The starting design was a nanobody (VHH) directed against a DUF402 domain-containing protein from Paenibacillaceae. All structures and effects on binding described here were computed rather than measured. Residues are numbered sequentially along each chain, not by an antibody scheme.

Target sequence: MNNDCEVNVISPILPGVGIGIFTLKNHIKNYYDILKYYTVDKLDPYCEDDRKYAFLRSPFQMVFCIADCVHVVFHTMNGKLIEVTVLNGYKGCFNNRIYVGMPLSKFIELEPEFFCDVAAGIECYKHPQIKGISINHDPYFKIVESISVYVEEMYDENLEQIRKFERGDW

Starting binder: EVQLVESGGGLVQPGGSLRLSCTASGMTSVLYAIGWYRQAPGNQRELAATITTTDFIFYADSVKGRFTISRDKNTVYLQMNSLKPEDTAVYYCHLMNLRFPAGGPKYWGQGTQVTVSS

Backbone model:
């Protein structure tokens, strides 16, 4: 019963590289066998994110909600995978010990170089040397709510590079 | 905390024009998208137009050529020309922080009624 379209929930979380079969910068066409069953919703500010469908998050970000615990984001202009986010139910780890659902205090103890990056969003931790990873926490329950790996082009501070990214010229 | 202040809207005859504005404050990021979603009775809320702080613009097919979105610092304007009865909806200003990898918090205005009828 091996299905090549199955998404596993145990693969390591690899900053700037990917998670499991989802490799950053790969073209959406490489995932057609998984994605062809998803319903595309053009707008859903109130849609539940844990269902099998897709929506535009921004003019250049299309999100697919795969299984209950994996979100993948493709760039609308060039079709490249720009982000993979794992949520509650994912069992793989970053650095063999950082996982979704762990207490935030334990995360901070184990990874003291991560810092809260308020400019990138509320309750988002980034590392000054390890690029392409974000540890996202739940401010009410004080847990690691999700972990994202992403392309650095998405968060470049240089205005010309941001415009090239938005146009898909990367 | 992010706040969105909307203005504009109203009742207009087909073929008429209206201008909406939305002023955002309290953002901690310089990279975000501001725009309008609209919701007609019985329908899902849909994106009409949005603009980023780098002036990247998206229009829904249903409004292209009739609506123009523009930005002056933290204020975004939607010029709606050649209005049709199908454009009747509540228009919600929407702001999204593009720096948040997991799709971040979404901020909504209170909504502005636009009614197009003869």
């Amino acid at each position: 019963m091996n299905n090549d379209c199955e998404v596993n929930v145990i693969s390591p979380i690899l900053p700037g590289v990917g998670i499991g079969i989802f490799t950053l910068k790969n073209h959406i066409k490489n995932y057609y066998d998984i994605l062809k069953y998803y319903t595309v919703d053009k707008l859903d500010p109130y849609c539940e994110d844990d269902r099998k469908y897709a929506f535009l998050r921004s003019p250049f970000q299309m999100v697919f909600c795969i299984a209950d615990c994996v979100h993948v984001v493709f760039h609308t202009m060039n079709g490249k995978l720009i982000e993979v986010t794992v949520l509650n139910g994912y069992k793989g780890c970053f650095n063999n010990r950082i996982y979704v659902g762990m207490p935030l205090s334990k995360f901070i103890e184990l990874e003291p170089e991560f810092f809260c990056d308020v400019a990138a969003g509320i309750e988002c931790y980034k590392h000054p040397q390890i690029k392409g990873i974000s540890i996202n926490h739940d401010p009410y329950f004080k847990i690691v709510e999700s972990i994202s790996v992403y392309v650095e082009e998405m968060y470049d501070e240089n205005l010309e590079q941001i415009r090239k990214f938005e146009r898909g010229d990367w | 905390e992010v706040q969105l202040v909307e203005s504009g809207g109203g009742l207009v005859q087909p073929g008429g024009s209206l201008r909406l504005s939305c002023t955002a404050s309290g953002m901690t990021s310089v990279l975000y998208a501001i725009g309008w979603y609209r919701q007609a009775p019985g329908n899902q809320r849909e994106l009409a137009a949005t603009i980023t702080t780098t002036d990247f613009i998206f229009y829904a097919d249903s409004v292209k050529g009739r609506f123009t979105i523009s930005r002056d610092k933290n204020t975004v304007y939607l010029q709606m020309n050649s209005l049709k009865p199908e454009d009747t909806a509540v228009y919600y200003c929407h702001l999204m922080n593009l720096r948040f990898p997991a799709g971040g918090p979404k901020y909504w205005g209170q909504g502005t009624q636009v009614t197009v009828s003869s």

The binder's CDR2 lay against the target's Pro59–Phe60 loop and the helix bearing Leu159, Ile162 and Glu166. CDR3 reached from the target's Arg57 across Ser134 and Tyr150 to the loop at Tyr155–Glu157, while CDR1 touched the target's Val118 and Ile162.

The first variant, M96N, replaced a CDR3 methionine that rested against the target's Arg57. Applied to the starting design, it was predicted to favor binding. Asn96 kept that contact and added a hydrogen bond to the Arg57 backbone, and the binder's framework residues Tyr37 and Leu47 engaged the target's Leu56. A short amide probably suited this site because it could pair with exposed main chain, which methionine cannot readily do. This variant became the running best.

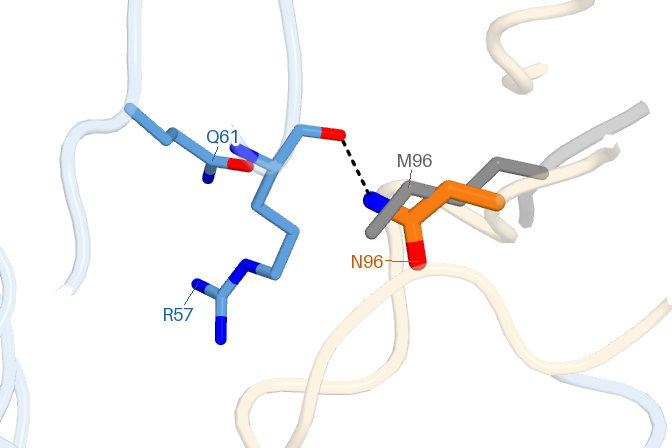
M96N beside the target's Arg57 and Gln61, with the old side chain in gray, the new one in orange and target residues in blue. Each close-up shows one of several predicted models, with close polar atoms joined by dashes; the text counts only contacts that most of the models share.

F56W enlarged a CDR2 aromatic residue that lay against the target's Pro59, Phe60, Met77 and Glu166. Its predicted effect on binding was negative. The complex could not be modelled reliably, so the new contacts were unknown, but the indole may have been too large for the space between loop and helix. Phe56 was retained.

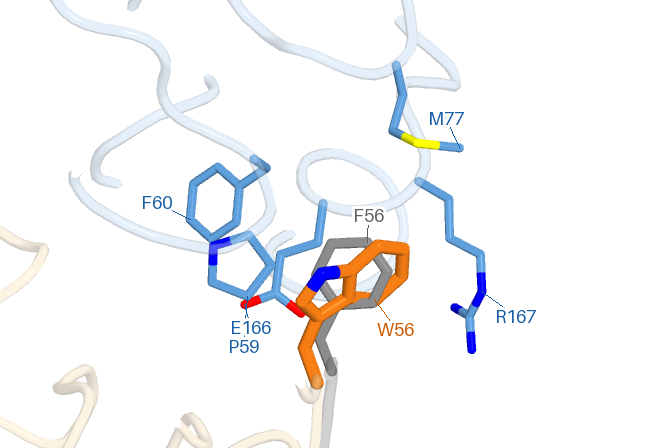
F56W with the target's Pro59, Phe60, Met77, Glu166 and Arg167.

A102L altered a CDR3 alanine that grazed the target's Arg57, Glu83, Thr85, Asn136, Ser146 and Ser148. The binder with this mutation was predicted to underperform the running best by a wide margin, and no dependable binding mode emerged. The mostly polar surroundings plausibly offered leucine neither room nor a hydrophobic partner, and the mutation was dropped.

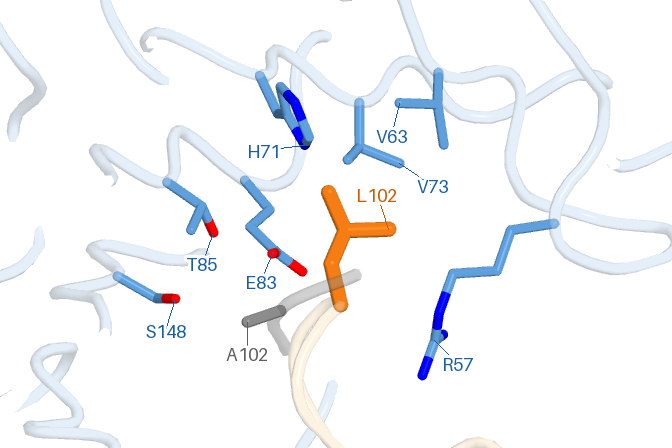
A102L among target residues including Arg57, Glu83, Thr85 and Ser148.

G104S added a side chain to a CDR3 glycine that only brushed the target's Phe55 and Arg57. Applied to the running best, it was predicted to disfavor binding strongly. The binder's placement became uncertain. Glycine permits close approach and unusual backbone angles, either of which the loop may have needed, and Gly104 stayed.

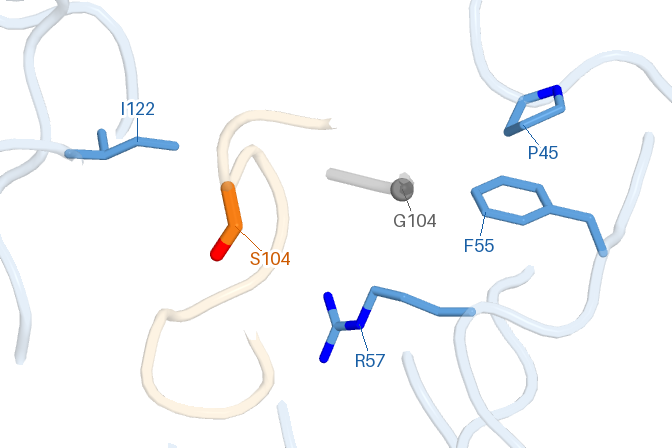
G104S laid onto the earlier design's pose, near the target's Pro45, Phe55, Arg57 and Ile122.

F56L+F100I exchanged two aromatic residues for aliphatic ones. In CDR2, Phe56 had contacted the target's Pro59, Phe60, Met77 and Glu166; in CDR3, Phe100 had contacted Ile122, Cys124 and Asn136. The computed effect on binding was positive. The binder shifted, with Leu56 keeping the old partners and adding Arg167, while Ile100 only skimmed Glu123 and Tyr155. The backbones of the binder's Thr54 and Ala102 gained hydrogen bonds to the target's Arg167 and Glu83, respectively, and its Pro105 met Glu123. Smaller side chains may have let both loops settle more closely, although neither mutation could be credited alone. Both were carried forward.

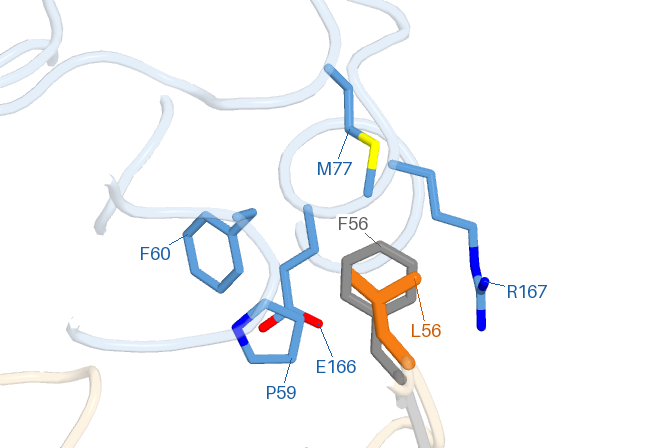
F56L with the target's Pro59, Phe60, Met77, Glu166 and Arg167.

L56T+N96G changed the CDR2 leucine seated against the target's Pro59, Phe60, Met77, Glu166 and Arg167, along with the CDR3 asparagine bonded to the Arg57 backbone. This binder was predicted to fall far short of the running best and yielded no trustworthy complex. Threonine offers less nonpolar surface and glycine has no amide side chain, so either loss could have been responsible. Neither mutation was kept.

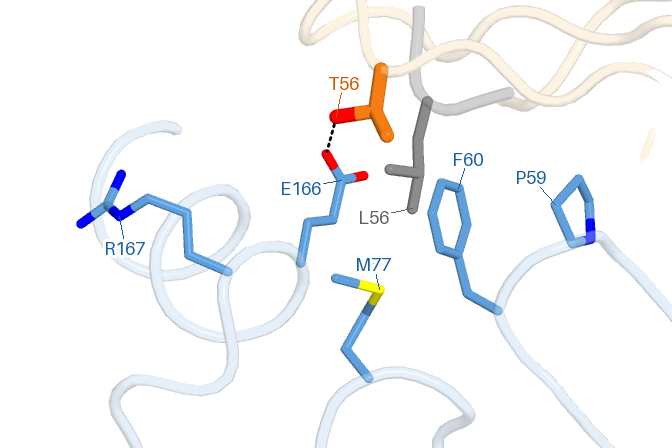
L56T facing the target's Pro59, Phe60, Met77, Glu166 and Arg167.

T50D+L98R placed charges at CDR2 Thr50, which touched the target's Pro59, and CDR3 Leu98, which touched Phe60. Applied to the running best, the pair was predicted to disfavor binding strongly. No reliable orientation was found. Burying charge against this nonpolar loop was probably costly, but the two contributions were not separated, and the pair was discarded.

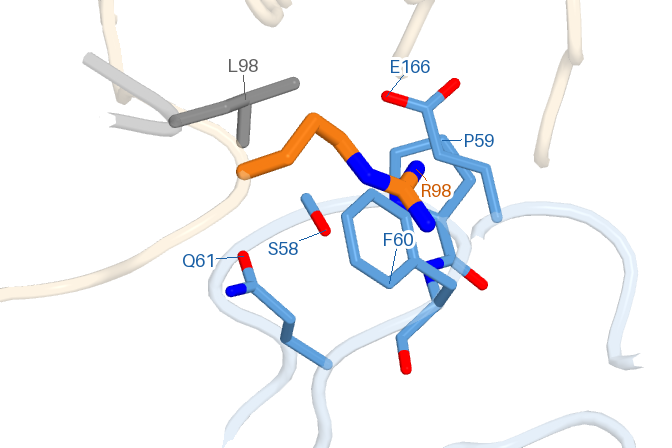
L98R laid onto the earlier design's pose, with the target's Ser58, Pro59, Phe60, Gln61 and Glu166.

T54D altered a CDR2 threonine that lay against the target's Arg163 and Glu166, hydrogen-bonding to Glu166 and, through its backbone, to Arg167. The predicted effect on binding was negative. Asp54 formed a salt bridge with Arg163 and touched Leu159, but both hydrogen bonds disappeared. The binder's Leu56 also lost Arg167, and its Arg99 traded contacts with Tyr155 and Asp156 for one with Glu157. The salt bridge apparently did not compensate for replacing a hydrogen-bond donor with a negative charge near Glu166. Thr54 was retained.

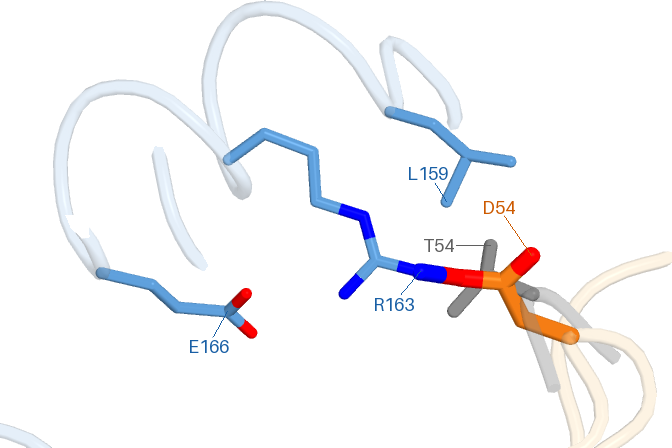
T54D beside the target's Leu159, Arg163 and Glu166.

L98G+K106F removed the CDR3 side chain that met the target's Phe60 and made an aromatic residue of a CDR3 lysine that had no persistent target contact. The resulting binder was predicted to underperform the running best substantially, and its position could not be established. Lost packing or a more flexible loop could explain this, as could the added phenylalanine. Both mutations were dropped.

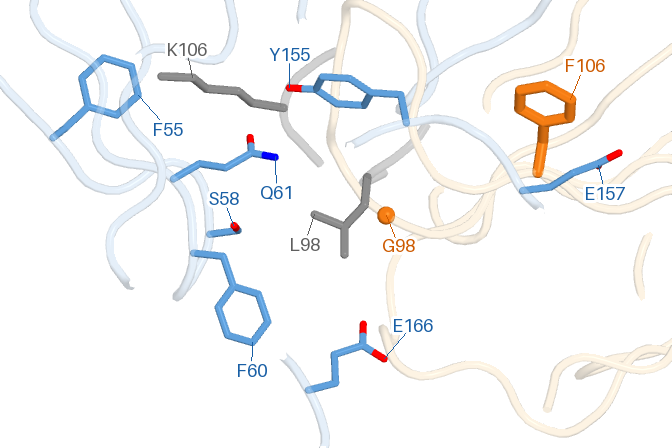
L98G+K106F with target residues including Phe55, Phe60, Gln61 and Tyr155.

L31F enlarged a CDR1 leucine in contact with the target's Ile162. Applied to the running best, it was predicted to be roughly binding-neutral. Phe31 still met Ile162, while the binder's Pro101 lost contact with Tyr150 and Tyr155. The site seemed to accept either hydrophobic residue without rewarding extra bulk, and Leu31 remained.

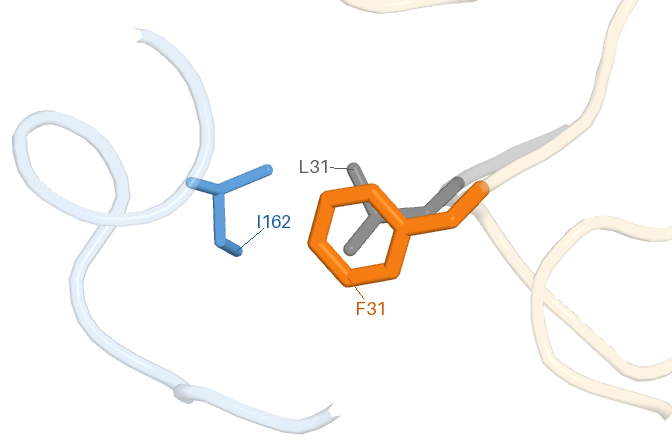
L31F against the target's Ile162.

L56W introduced tryptophan in place of the CDR2 leucine that contacted the target's Pro59, Phe60, Met77, Glu166 and Arg167. Its computed effect on binding was strongly negative. As with F56W, no credible complex was obtained. The same result in two backgrounds supported a size limit at this position, and Leu56 was kept.

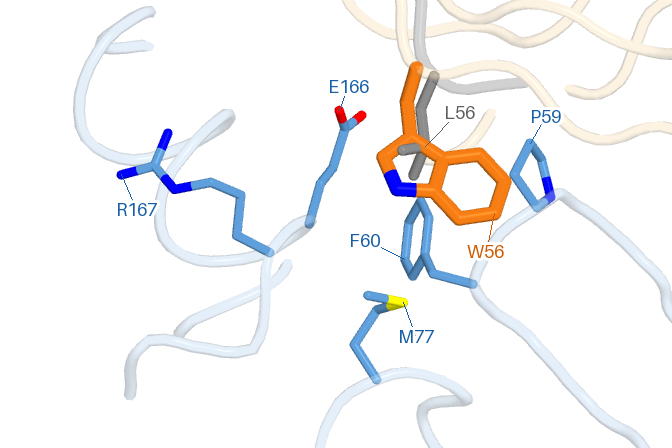
L56W with the target's Pro59, Phe60, Met77, Glu166 and Arg167.

A33D put an acidic residue at a CDR1 alanine that made only glancing contact with the target's Pro59. The binder with A33D was predicted to outbind the running best by a wide margin. Asp33 itself merely brushed Ser58 and Phe60, but the binder moved. Its Val30 gained the target's Glu157 and Leu159, and its Leu47 reached Pro59, while Thr52 left Pro59 and Leu56 left both Pro59 and Arg167. The contacts of Asp33 did not explain the gain, which may have arisen indirectly through loop shape or orientation. This variant became the running best.

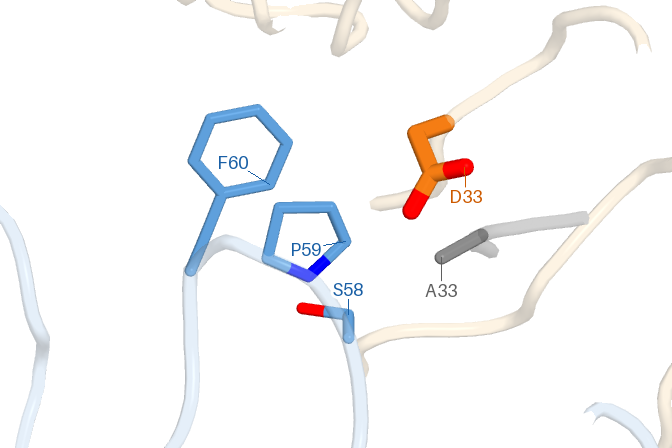
A33D near the target's Ser58, Pro59 and Phe60.

V30L+T53V changed two residues that touched the target's Leu159. Val30, in CDR1, also lay against Asp156 and Glu157, with a backbone hydrogen bond to Asp156, while Thr53 belonged to CDR2. Applied to the running best, the pair was predicted to disfavor binding. Val53 stayed on Leu159, but Leu30 kept only Glu157. The binder's Ser29 gained a hydrogen bond to Glu157, and its Leu31 moved from Ile162 to Tyr155 and Glu157. Its Thr54 lost packing against Glu166, and its Leu98 lost a backbone hydrogen bond to Gln61. These losses may have outweighed the new CDR1 contacts, and the pair was not adopted.

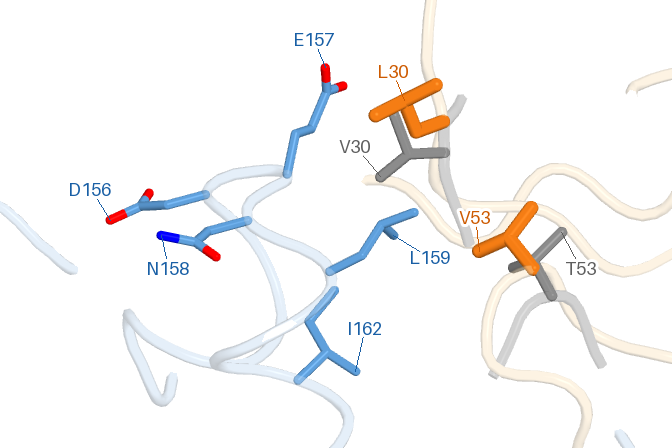
V30L+T53V alongside the target's Asp156, Glu157, Asn158, Leu159 and Ile162.

T52N replaced a CDR2 threonine resting on the target's Phe60. The predicted effect on binding was negative. Asn52 kept that contact, while the binder's Arg99 touched Ala119 and approached the like-charged Lys126. A more polar, non-β-branched residue may have been a poorer partner for the ring, though the contacts gave no clear explanation. Thr52 stayed.

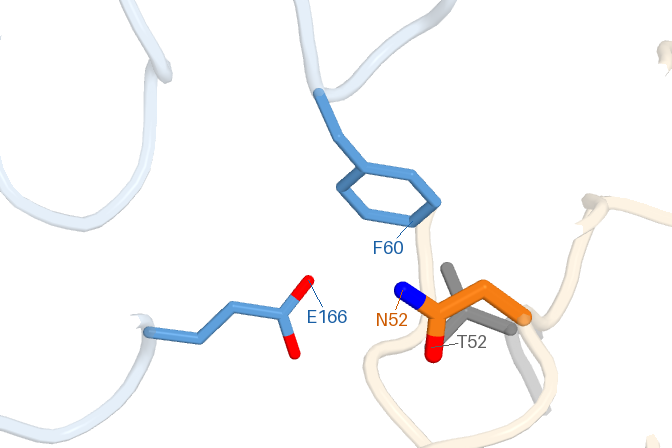
T52N with the target's Phe60 and Glu166.

V30L alone lengthened the CDR1 valine that contacted the target's Asp156, Glu157 and Leu159. This binder was predicted to approximately match the running best. Leu30 preserved those contacts and the backbone hydrogen bond to Asp156, and the binder's Arg99 again neared Lys126. A main-chain bond can tolerate side-chain changes, which may explain the indifference. Val30 was retained.

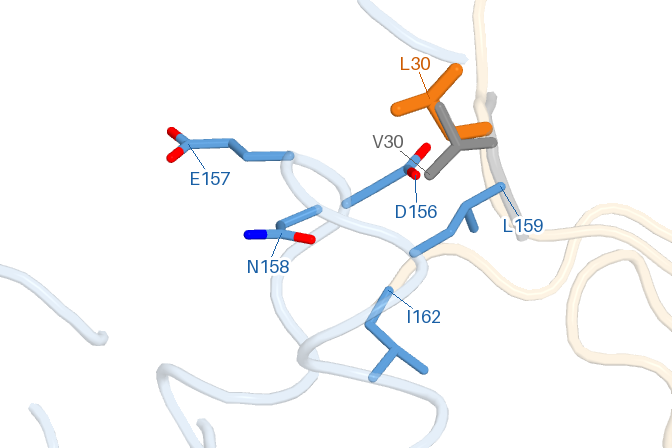
V30L beside the target's Asp156, Glu157, Asn158, Leu159 and Ile162.

I57T+G104A altered two residues in marginal contact with the target, CDR2 Ile57 near Phe60 and CDR3 Gly104 near Ile122. Applied to the running best, the pair was predicted to disfavor binding strongly. The binder shifted, neither new residue held a lasting contact, and its Arg99 lay close to the target's Lys126. Together with G104S, this suggested that the loop needed glycine, although I57T could have contributed. Neither mutation was kept.

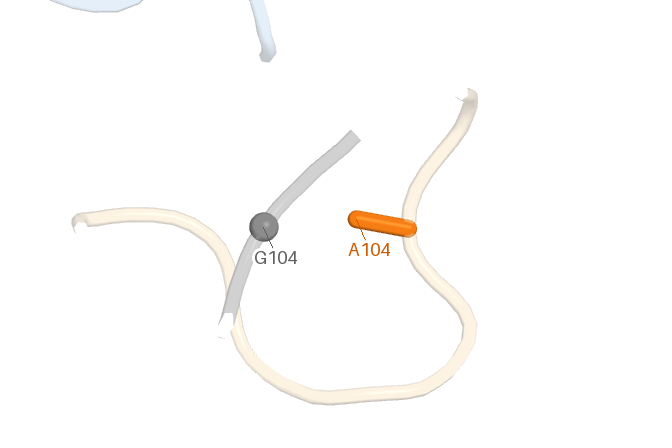
G104A, with the old binder laid onto the new pose and no target residue close enough to be drawn.

T53V alone swapped a hydroxyl for a methyl group on the CDR2 threonine touching the target's Leu159. Its computed effect on binding was negative. Val53 maintained that contact, and the binder's Thr28 and Leu31 gained Ala119 and Tyr155, respectively. However, its Val30 lost Leu159, Thr54 lost packing against Glu166, and Leu98 lost its bond to Gln61. The latter two losses had also accompanied V30L+T53V, pointing to T53V as the likely liability in that pair. The hydroxyl may have helped organize the loop, and Thr53 was retained.

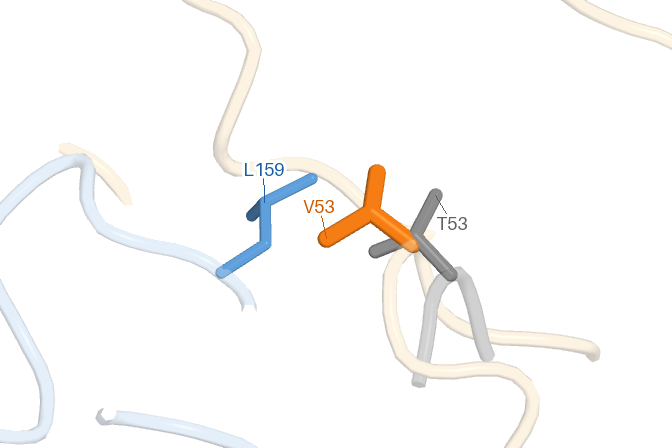
T53V against the target's Leu159.

The best design overall carried A33D+F56L+M96N+F100I. It was predicted to bind far better than the starting design, and its interface was modelled with confidence.

Final binder: EVQLVESGGGLVQPGGSLRLSCTASGMTSVLYDIGWYRQAPGNQRELAATITTTDLIFYADSVKGRFTISRDKNTVYLQMNSLKPEDTAVYYCHLNNLRIPAGGPKYWGQGTQVTVSS

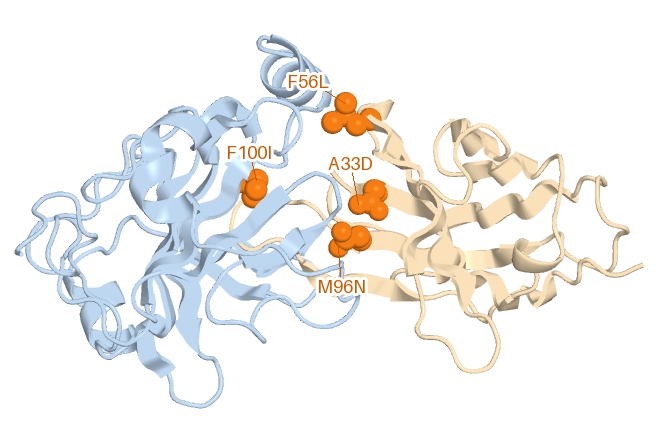
The final complex, with the target in pale blue, the binder in pale orange and the side chains that differ from the start as orange spheres.

Taken together, the predictions favored compact, uncharged binder residues over the target's Pro59, Phe60 and Met77, supplied by Leu47, Thr50, Thr52, Leu56 and Phe58. Along the target's Leu159–Arg167 helix, they favored threonine at binder positions 53 and 54, the latter hydrogen-bonding to Glu166. Positions 30 and 31 tolerated larger hydrophobic residues without gain, and in the final model both backbones bonded to the target's Asp156. Aspartate was strongly preferred to alanine at position 33, apparently for indirect reasons.

In CDR3, the predictions favored asparagine at position 96 to engage the target's Arg57 backbone, a small residue at 102 and glycine at 104. The backbones of the binder's Leu98 and Ala102 bonded to the target's Gln61 and Glu83, while Ile100 and Pro101 covered the surface around Tyr150, although the benefit of Ile100 was never separated from that of Leu56. The predictions argued against tryptophan at 56, aspartate at 54, valine at 53, asparagine at 52 and added bulk at 102 or 104. On the weaker evidence of paired mutations, they also discouraged charges at 50 and 98 and the removal of the side chains at 96 and 98.